# Pairing a minibinder with the sheet edge of universal stress protein F

How does a small protein hold on to the edge of a β-sheet? The exposed backbone offers hydrogen bonds, but water can satisfy those too, so a binder must also suit the mixture of oily, polar and charged side chains nearby. That was the problem posed by our target, universal stress protein F, to a minibinder of 63 residues. Every structure and every shift in binding described here was computed rather than measured.

The target sequence: MYRKILVPVDLSRTAQMSKALNTAIDIAKHYNAKLCYIAVTNTNPSAAAHNPEELAKKLNTFAQEQGKLHGVATDSKVISTADTAVELDDRLLESIKETGADLVIMASHSPGTGDRLHILHSNGANIVRHSNVSVFVVRED

The starting binder: QDIFDEYKADPDFESATFITPKGREIEVLARKDNSLVAYRDAKNYSDGFRFLPSINDLLDLLQ

Here is the predicted structure of the unmutated complex.
Amino acid sequence: MYRKILVPVDLSRTAQMSKALNTAIDIAKHYNAKLCYIAVTNTNPSAAAHNPEELAKKLNTFAQEQGKLHGVATDSKVISTADTAVELDDRLLESIKETGADLVIMASHSPGTGDRLHILHSNGANIVRHSNVSVFVVRED
Amino acid sequence: QDIFDEYKADPDFESATFITPKGREIEVLARKDNSLVAYRDAKNYSDGFRFLPSINDLLDLLQ
């Protein structure tokens, strides 16, 4: 029985992960589980800087709106990485431990759809091997 | 013949992969209206695939 589900999200591309988001809602309702939405911010100086506090506020608003709309308990968490391709797995593993999550639901896209979404959701097998938590990877196409 | 690949090509089906802590990979195809789920072990195609009424029924089975 699952009690807490992590859902990595990209707030700039929620329409491109609608299948994963809907699946997470359905599963959370079935198990009466809490959804924790995870957003990643890039702190690399050469990238367009995003205010982590602003991202945290937007993510919390998104989580509360999803919770009200669908009748599901929700939470939110922002993680920071200087290099998403290198650090994302470690940051997700830390988040699983910190939140006590027991399932991860993530979107998967074809490589040509979007690099950030592809990188964010391509790591399912590594997460399972190091966290003892099941991963459900939803293909968006 | 791999009938599962034919369902993958069907636009009425959406695909997913469920990965367990013990390293099982379960290929999942669900109809968009959630009226049918087909699944199989990714590493044992000779077993074929099975059907369940929903993704939630599959997750209940795999716990």

In the starting model, the binder's first strand ran along the target's sheet, with S15, T17 and I19 making backbone hydrogen bonds to target R139, V137 and V135. The binder's second helix lay against target I27, H30, Y31 and F136. Each step changed the best design so far and was compared with it.

## 1. P21K

P21K was predicted to impair binding severely. Binder P21 sat in the loop just beyond the first strand, resting against target N132, V133 and S134. With lysine there, the binder could not be placed reliably on the target. In this sequence the loop may have relied on proline's stiffness, but there were no trustworthy new contacts to check that against. The starting design stayed.

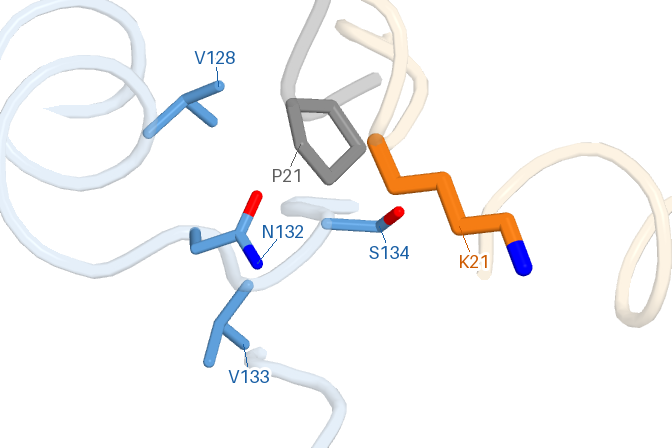
P21K laid onto the earlier design's pose, with the old side chain in gray, the new one in orange, and target V128, N132, V133 and S134 in blue. The close-ups each come from a single predicted structure, whose polar contacts are dashed; only those that persist from model to model count as bonds in the text.

## 2. A16F

The binder was next changed by A16F, and what followed was a predicted impairment. Binder A16, in the first strand, tucked its methyl group against target F136 and V138. The phenylalanine variant had no dependable bound arrangement. Although these neighbors were hydrophobic, there was perhaps too little room for a ring so close to the paired backbones. Alanine was kept.

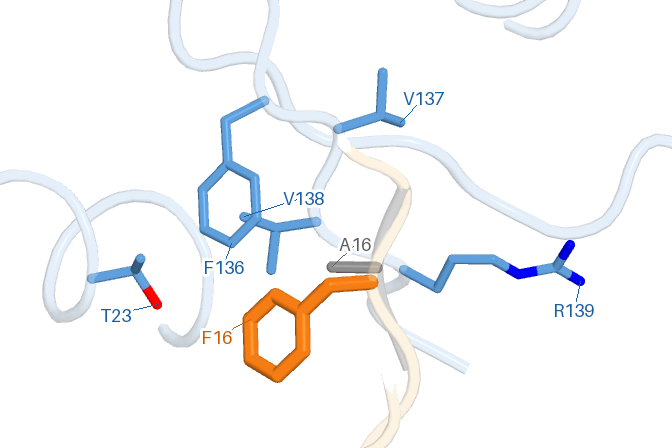
A16F beside target T23, F136, V137, V138 and R139.

## 3. A16E

With A16E applied, modelled binding was greatly reduced. Again, alanine's contacts with target F136 and V138 gave way to an uncertain placement. Glutamate would bring both extra bulk and a charge that is costly to remove from water, which may explain why it fared so poorly. The change was dropped.

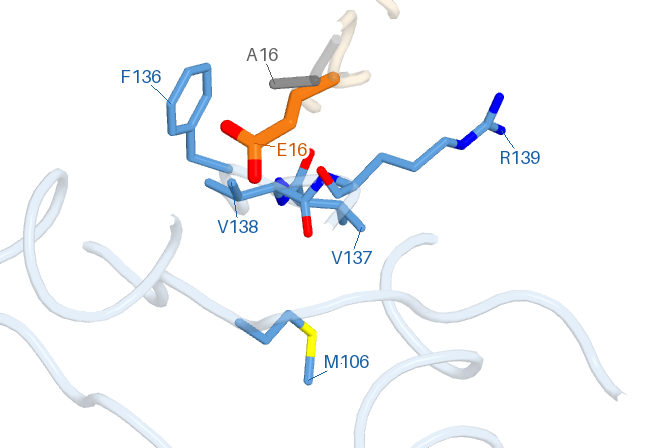
A16E laid onto the earlier design's pose, near target M106, F136, V138 and R139.

## 4. E14D

The computed outcome of E14D was a large improvement. Binder E14, early in the first strand, had simply leaned against target K19. Aspartate kept that contact and formed a salt bridge with it. The charge was the same and the side chain just one methylene shorter, so the likely benefit was a better-positioned carboxylate. Binder K32 also came near target K19, a pairing of like charges that was apparently tolerable. D14 was carried forward.

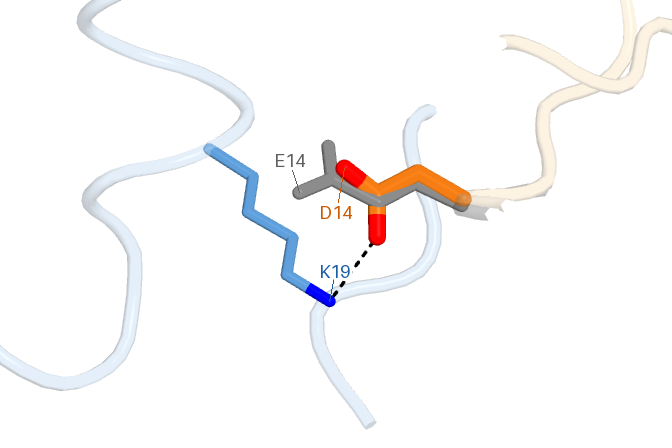
E14D next to target K19.

## 5. T17L/D60L

The T17L/D60L variant was predicted to be a far weaker binder than the best design so far. Binder position 17 kept its backbone bond to target V137. On the second helix, however, D60 had hydrogen-bonded to target H30 and Y31, and leucine retained only a backbone bond to Y31. The binder shifted, separating its P21 from target V133 and its L59 from target Y31. Losing the polar contacts may have mattered, but neither change was tested alone, and neither was kept.

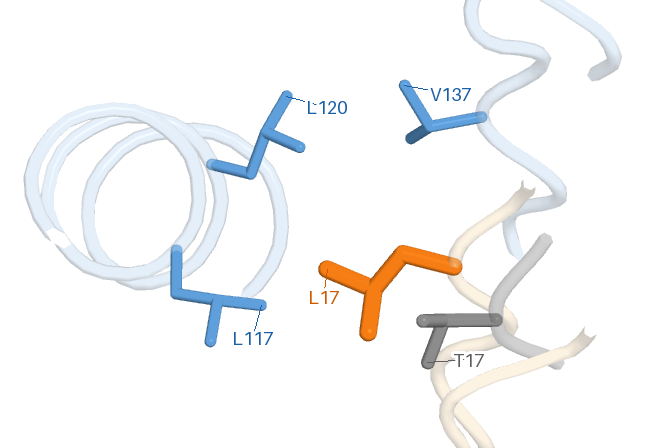
T17L among target L117, L120 and V137.

## 6. F49V/N56F

F49V/N56F improved binding in the prediction. Binder N56, on the second helix, had touched only target H30. Phenylalanine spread across target D26, I27 and H30, with a backbone hydrogen bond to Y31. Elsewhere, binder I19 gained contact with target V135, while binder D60 lost its hydrogen bond to H30 and its backbone bond to Y31.

Binder loop position 49 had no persistent target contact with either residue. The broad aromatic surface at 56 is therefore a tempting explanation, though an effect of V49 on the fold cannot be excluded. Both changes went forward.

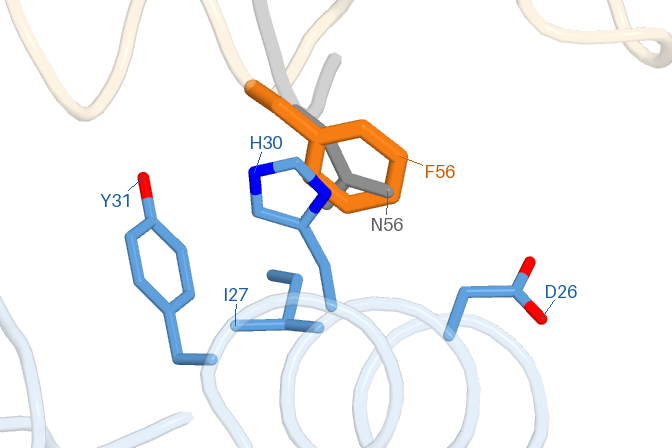
N56F with target D26, I27, H30 and Y31.

## 7. F18L/T20M

The first strand was changed by F18L/T20M, with essentially no net effect on computed binding. Binder F18 had covered target S134 and F136, whereas leucine reached only F136. Position 20 merely grazed the target either way. Binder A16 and I19 picked up contacts, while I19 and P21 gave up others, so gains and losses may have balanced. The pair was not adopted.

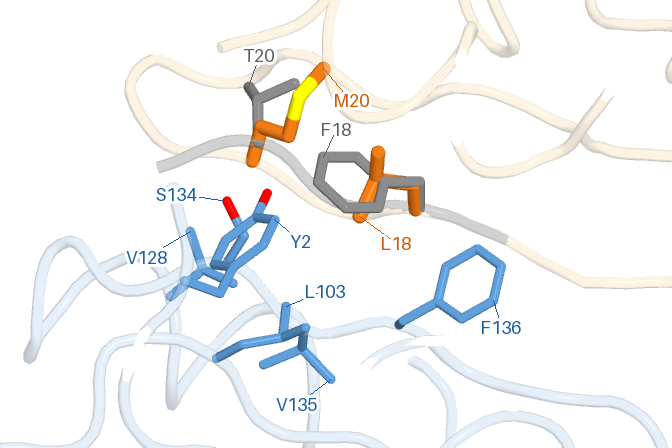
F18L/T20M near target Y2, L103, V128, S134, V135 and F136.

## 8. S15D

With S15D applied, predicted binding stayed about level. Binder S15 already lay against target R139 and paired with its backbone. Aspartate preserved both interactions and added a salt bridge. Why no gain? An exposed ion pair may do little more than repay the cost of displacing water from its charges. Serine stayed.

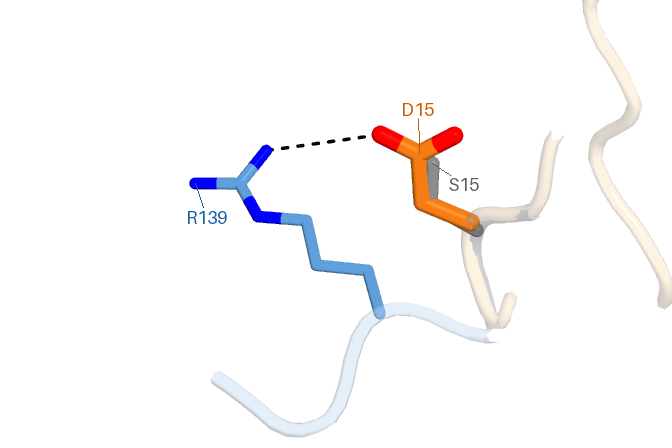
S15D alongside target R139.

## 9. D14P/F18A

The modelled outcome of D14P/F18A was a large loss. Proline at binder position 14 gave up the salt bridge and scarcely reached target K19. Alanine at 18 still met target F136 but no longer S134. Leucine had lost that same S134 contact without a net penalty, which suggests looking instead to the missing charge, proline's constraint on the strand, or alanine's small surface. Both changes were discarded.

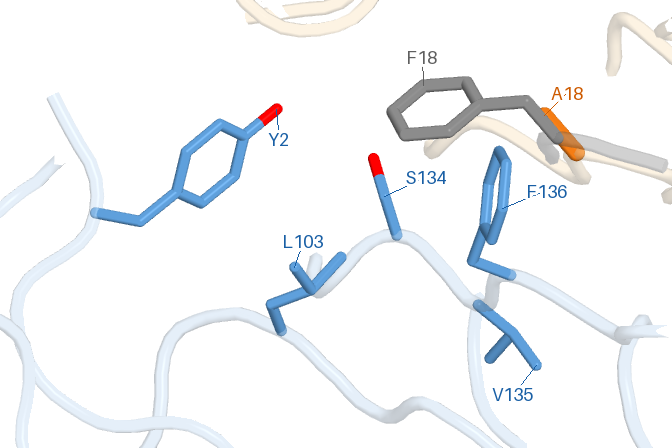
F18A with target Y2, L103, S134, V135 and F136.

## 10. D14Q/L59V

The D14Q/L59V variant was computed to bind far more weakly than the best design so far. Glutamine still touched target K19 but, being neutral, made no salt bridge. On the binder's second helix, L59 had rested against target I27 and Y31, while valine met Y2 and Y31. The result fitted a need for the ion pair at 14, although the shorter helix side chain could also have contributed. D14 and L59 remained.

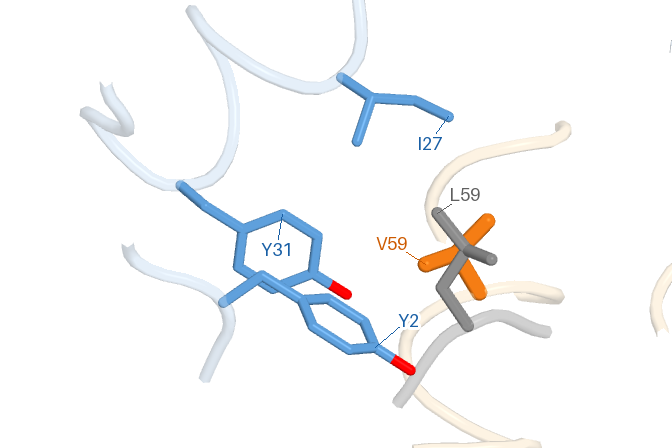
L59V beside target Y2, I27 and Y31.

## 11. P21K/Y45P

P21K/Y45P was predicted to improve binding. Like proline, binder K21 lay against target N132 and V133, but it engaged S134 through a backbone hydrogen bond. Binder L59 gained contact with target F136, and binder I19 traded its packing against target V135 for G124. Position 45, in a binder loop, had no lasting target contact before or after.

Recall that P21K alone had fared very badly in the starting design. Here it came with P45, on a binder already carrying D14, V49 and F56. Those differences may have steadied the fold or the interface enough to accommodate lysine, but the contacts did not settle the matter. This became the best design so far.

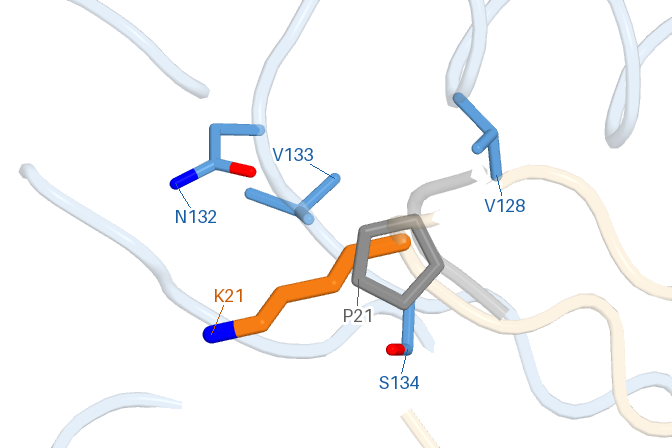
P21K with target V128, N132, V133 and S134.

## 12. I55E

The second helix was changed by I55E, and a steep fall in predicted binding followed. Binder I55 had pressed against target F136, and the glutamate variant could not be positioned with confidence. A carboxylate is a poor partner for the face of a phenyl ring, so the change probably disrupted a hydrophobic patch. Isoleucine was retained.

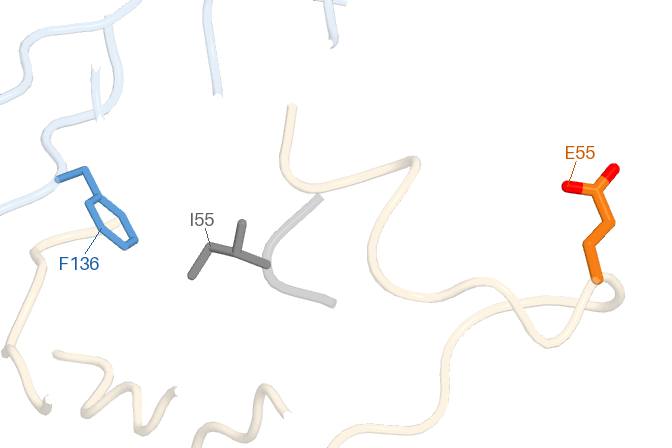
I55E laid onto the earlier design's pose, next to target F136.

## 13. K21M

With K21M applied, modelled binding was roughly maintained. Methionine in this binder loop lost touch with target N132 but kept the V133 contact and the backbone bond to S134. Lysine's positive charge therefore seemed dispensable. With no clear gain, K21 stayed.

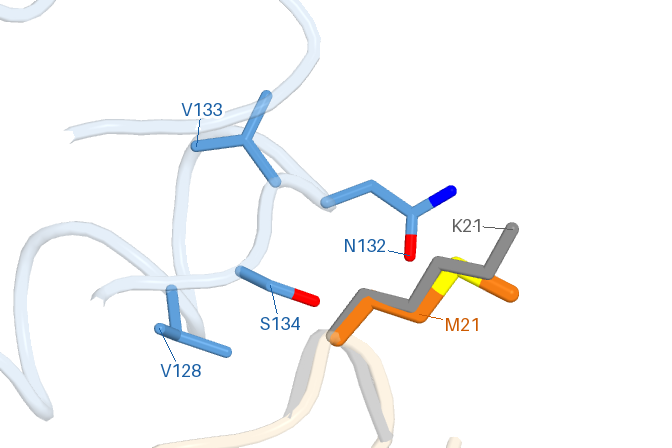
K21M near target V128, N132, V133 and S134.

## 14. K21R/L58K

The predicted outcome of K21R/L58K was a heavy loss. Arginine at binder position 21 behaved like methionine, keeping target V133 and the S134 backbone bond while losing N132. Binder L58, on the second helix, had only brushed target F136, and lysine made no consistent contact. Binder S15 also stopped packing against target R139. These modest differences hardly explained the result. Perhaps L58 supported the binder's own core, where a charge would be disruptive. Neither change was kept.

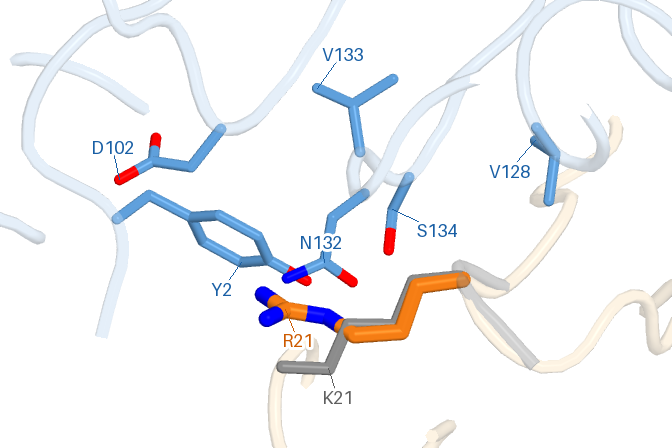
K21R among target Y2, D102, V128, N132, V133 and S134.

## 15. A16L/I55A

The A16L/I55A variant was a much weaker binder in the prediction. Leucine at binder position 16 touched target V138 as well as F136, but alanine at 55 fell short of F136. Binder L59 also left that ring and met target Y2. Extra bulk on the strand apparently could not replace the helix's hold on F136, and may itself have caused crowding. The pair was set aside.

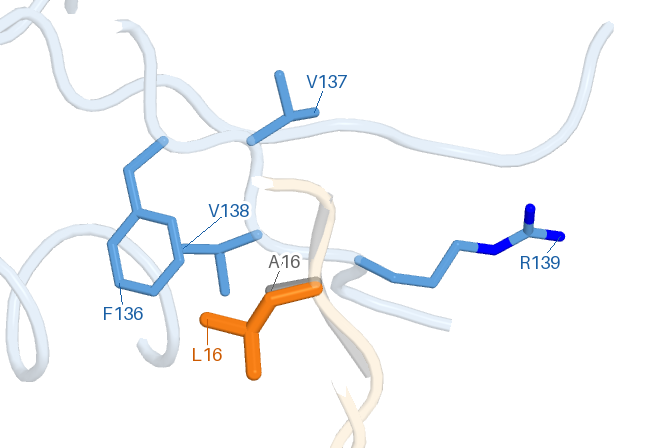
A16L beside target F136, V137, V138 and R139.

## 16. K32Q/I55Y

K32Q/I55Y impaired computed binding. Glutamine at binder loop position 32 removed the positive charge near target K19, which in principle should help. Tyrosine at 55 left target F136 for T23 and I27 and hydrogen-bonded to D26, while binder L59 gained a backbone bond to target Y2. Plausibly, these new interactions were worth less than isoleucine's fit against F136, though the changes were not separated. K32 and I55 remained.

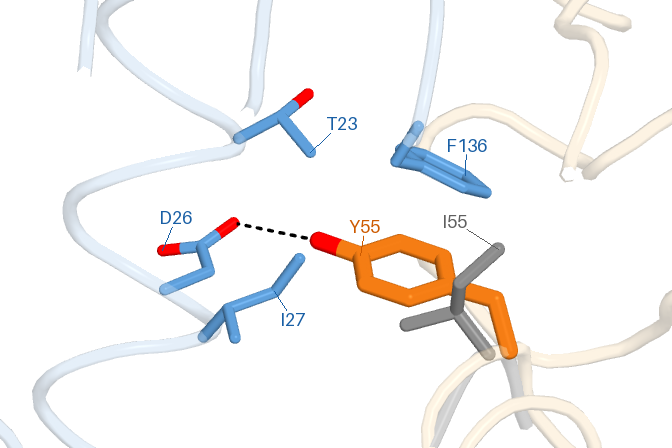
I55Y with target T23, D26, I27 and F136.

## 17. I19L/T20M

The binder was changed by I19L/T20M, and predicted binding declined. Binder I19 had nestled against target G124, A125 and V128. Leucine kept the backbone bond to target V135, but its side chain met H121, G124, V135 and V137. Position 20 still only skimmed the surface.

Binder F18 gained target L103, but binder K21 lost target V133 and its S134 bond, and binder L59 lost target F136. Since T20M had been part of a neutral pair earlier, the altered branching at 19 seemed the likelier cause. Neither change went forward.

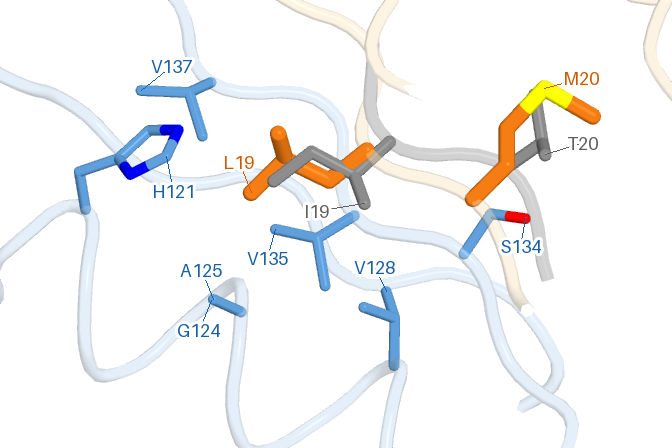
I19L/T20M among target H121, G124, A125, V128, S134, V135 and V137.

## 18. I19K/E25P

With I19K/E25P applied, modelled binding was sharply reduced. Binder I19 had joined hydrophobic packing to backbone pairing, while E25, on the binder's second strand, had just reached target H121. The variant gave no reliable complex. A charge in the hydrophobic site or a proline within a strand could each account for that, and both changes were rejected.

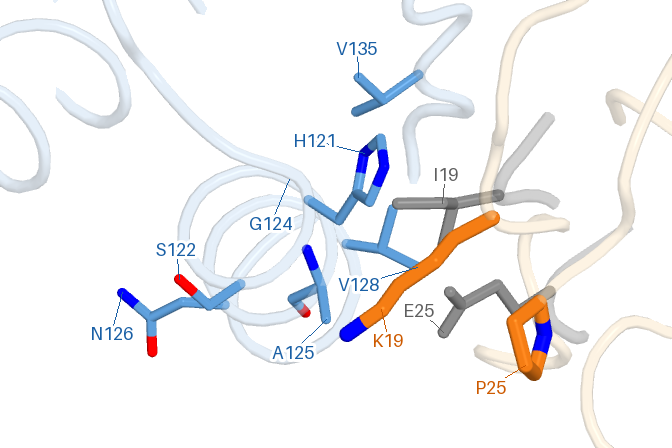
I19K/E25P laid onto the earlier design's pose, near target H121, G124, A125, V128 and V135.

## What this target wants from a binder

The best design overall came from step 11 and carried E14D/P21K/Y45P/F49V/N56F. It was predicted to bind far better than the start, with a confidently modelled interface.

Its sequence: QDIFDEYKADPDFDSATFITKKGREIEVLARKDNSLVAYRDAKNPSDGVRFLPSIFDLLDLLQ

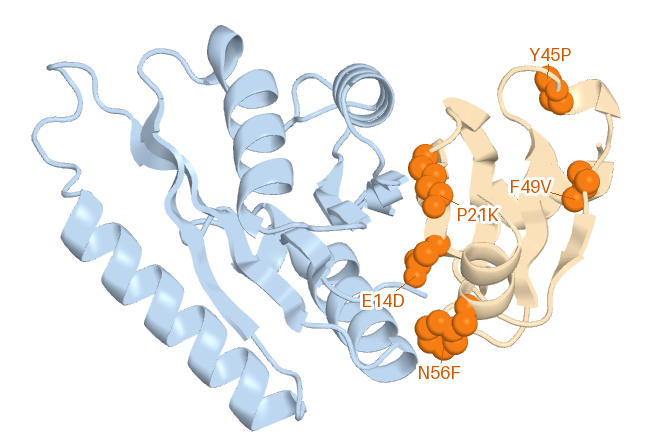
The whole final complex, with the target in pale blue, the binder in pale orange, and side chains that differ from the start as orange spheres.

So what should we take away? The predictions favored a binder strand paired through positions 15, 17 and 19 with target R139, V137 and V135. Along it, they favored a short acid at 14 for target K19, a small alanine at 16, a sizeable hydrophobic residue at 18, and isoleucine at 19 against target G124, A125 and V128. In the final background, lysine and methionine served about equally at binder position 21, each with a backbone bond to target S134.

On the binder's helix, the favored arrangement had I55 and L59 against target F136, an aromatic ring at 56 across target D26, I27 and H30, and D60 bonded to target Y31. Several of these preferences rested on paired changes and were correspondingly less certain.

The predictions argued against bulk or charge at binder position 16 and charge at 55. More tentatively, they argued against lysine at 19 or 58, proline in the strands, and giving up the acid at 14 or 60. Extra contacts alone were no guarantee of a gain, and the favored designs kept the strand paired, target K19 in a salt bridge, and target F136 surrounded by well-fitting hydrophobic side chains.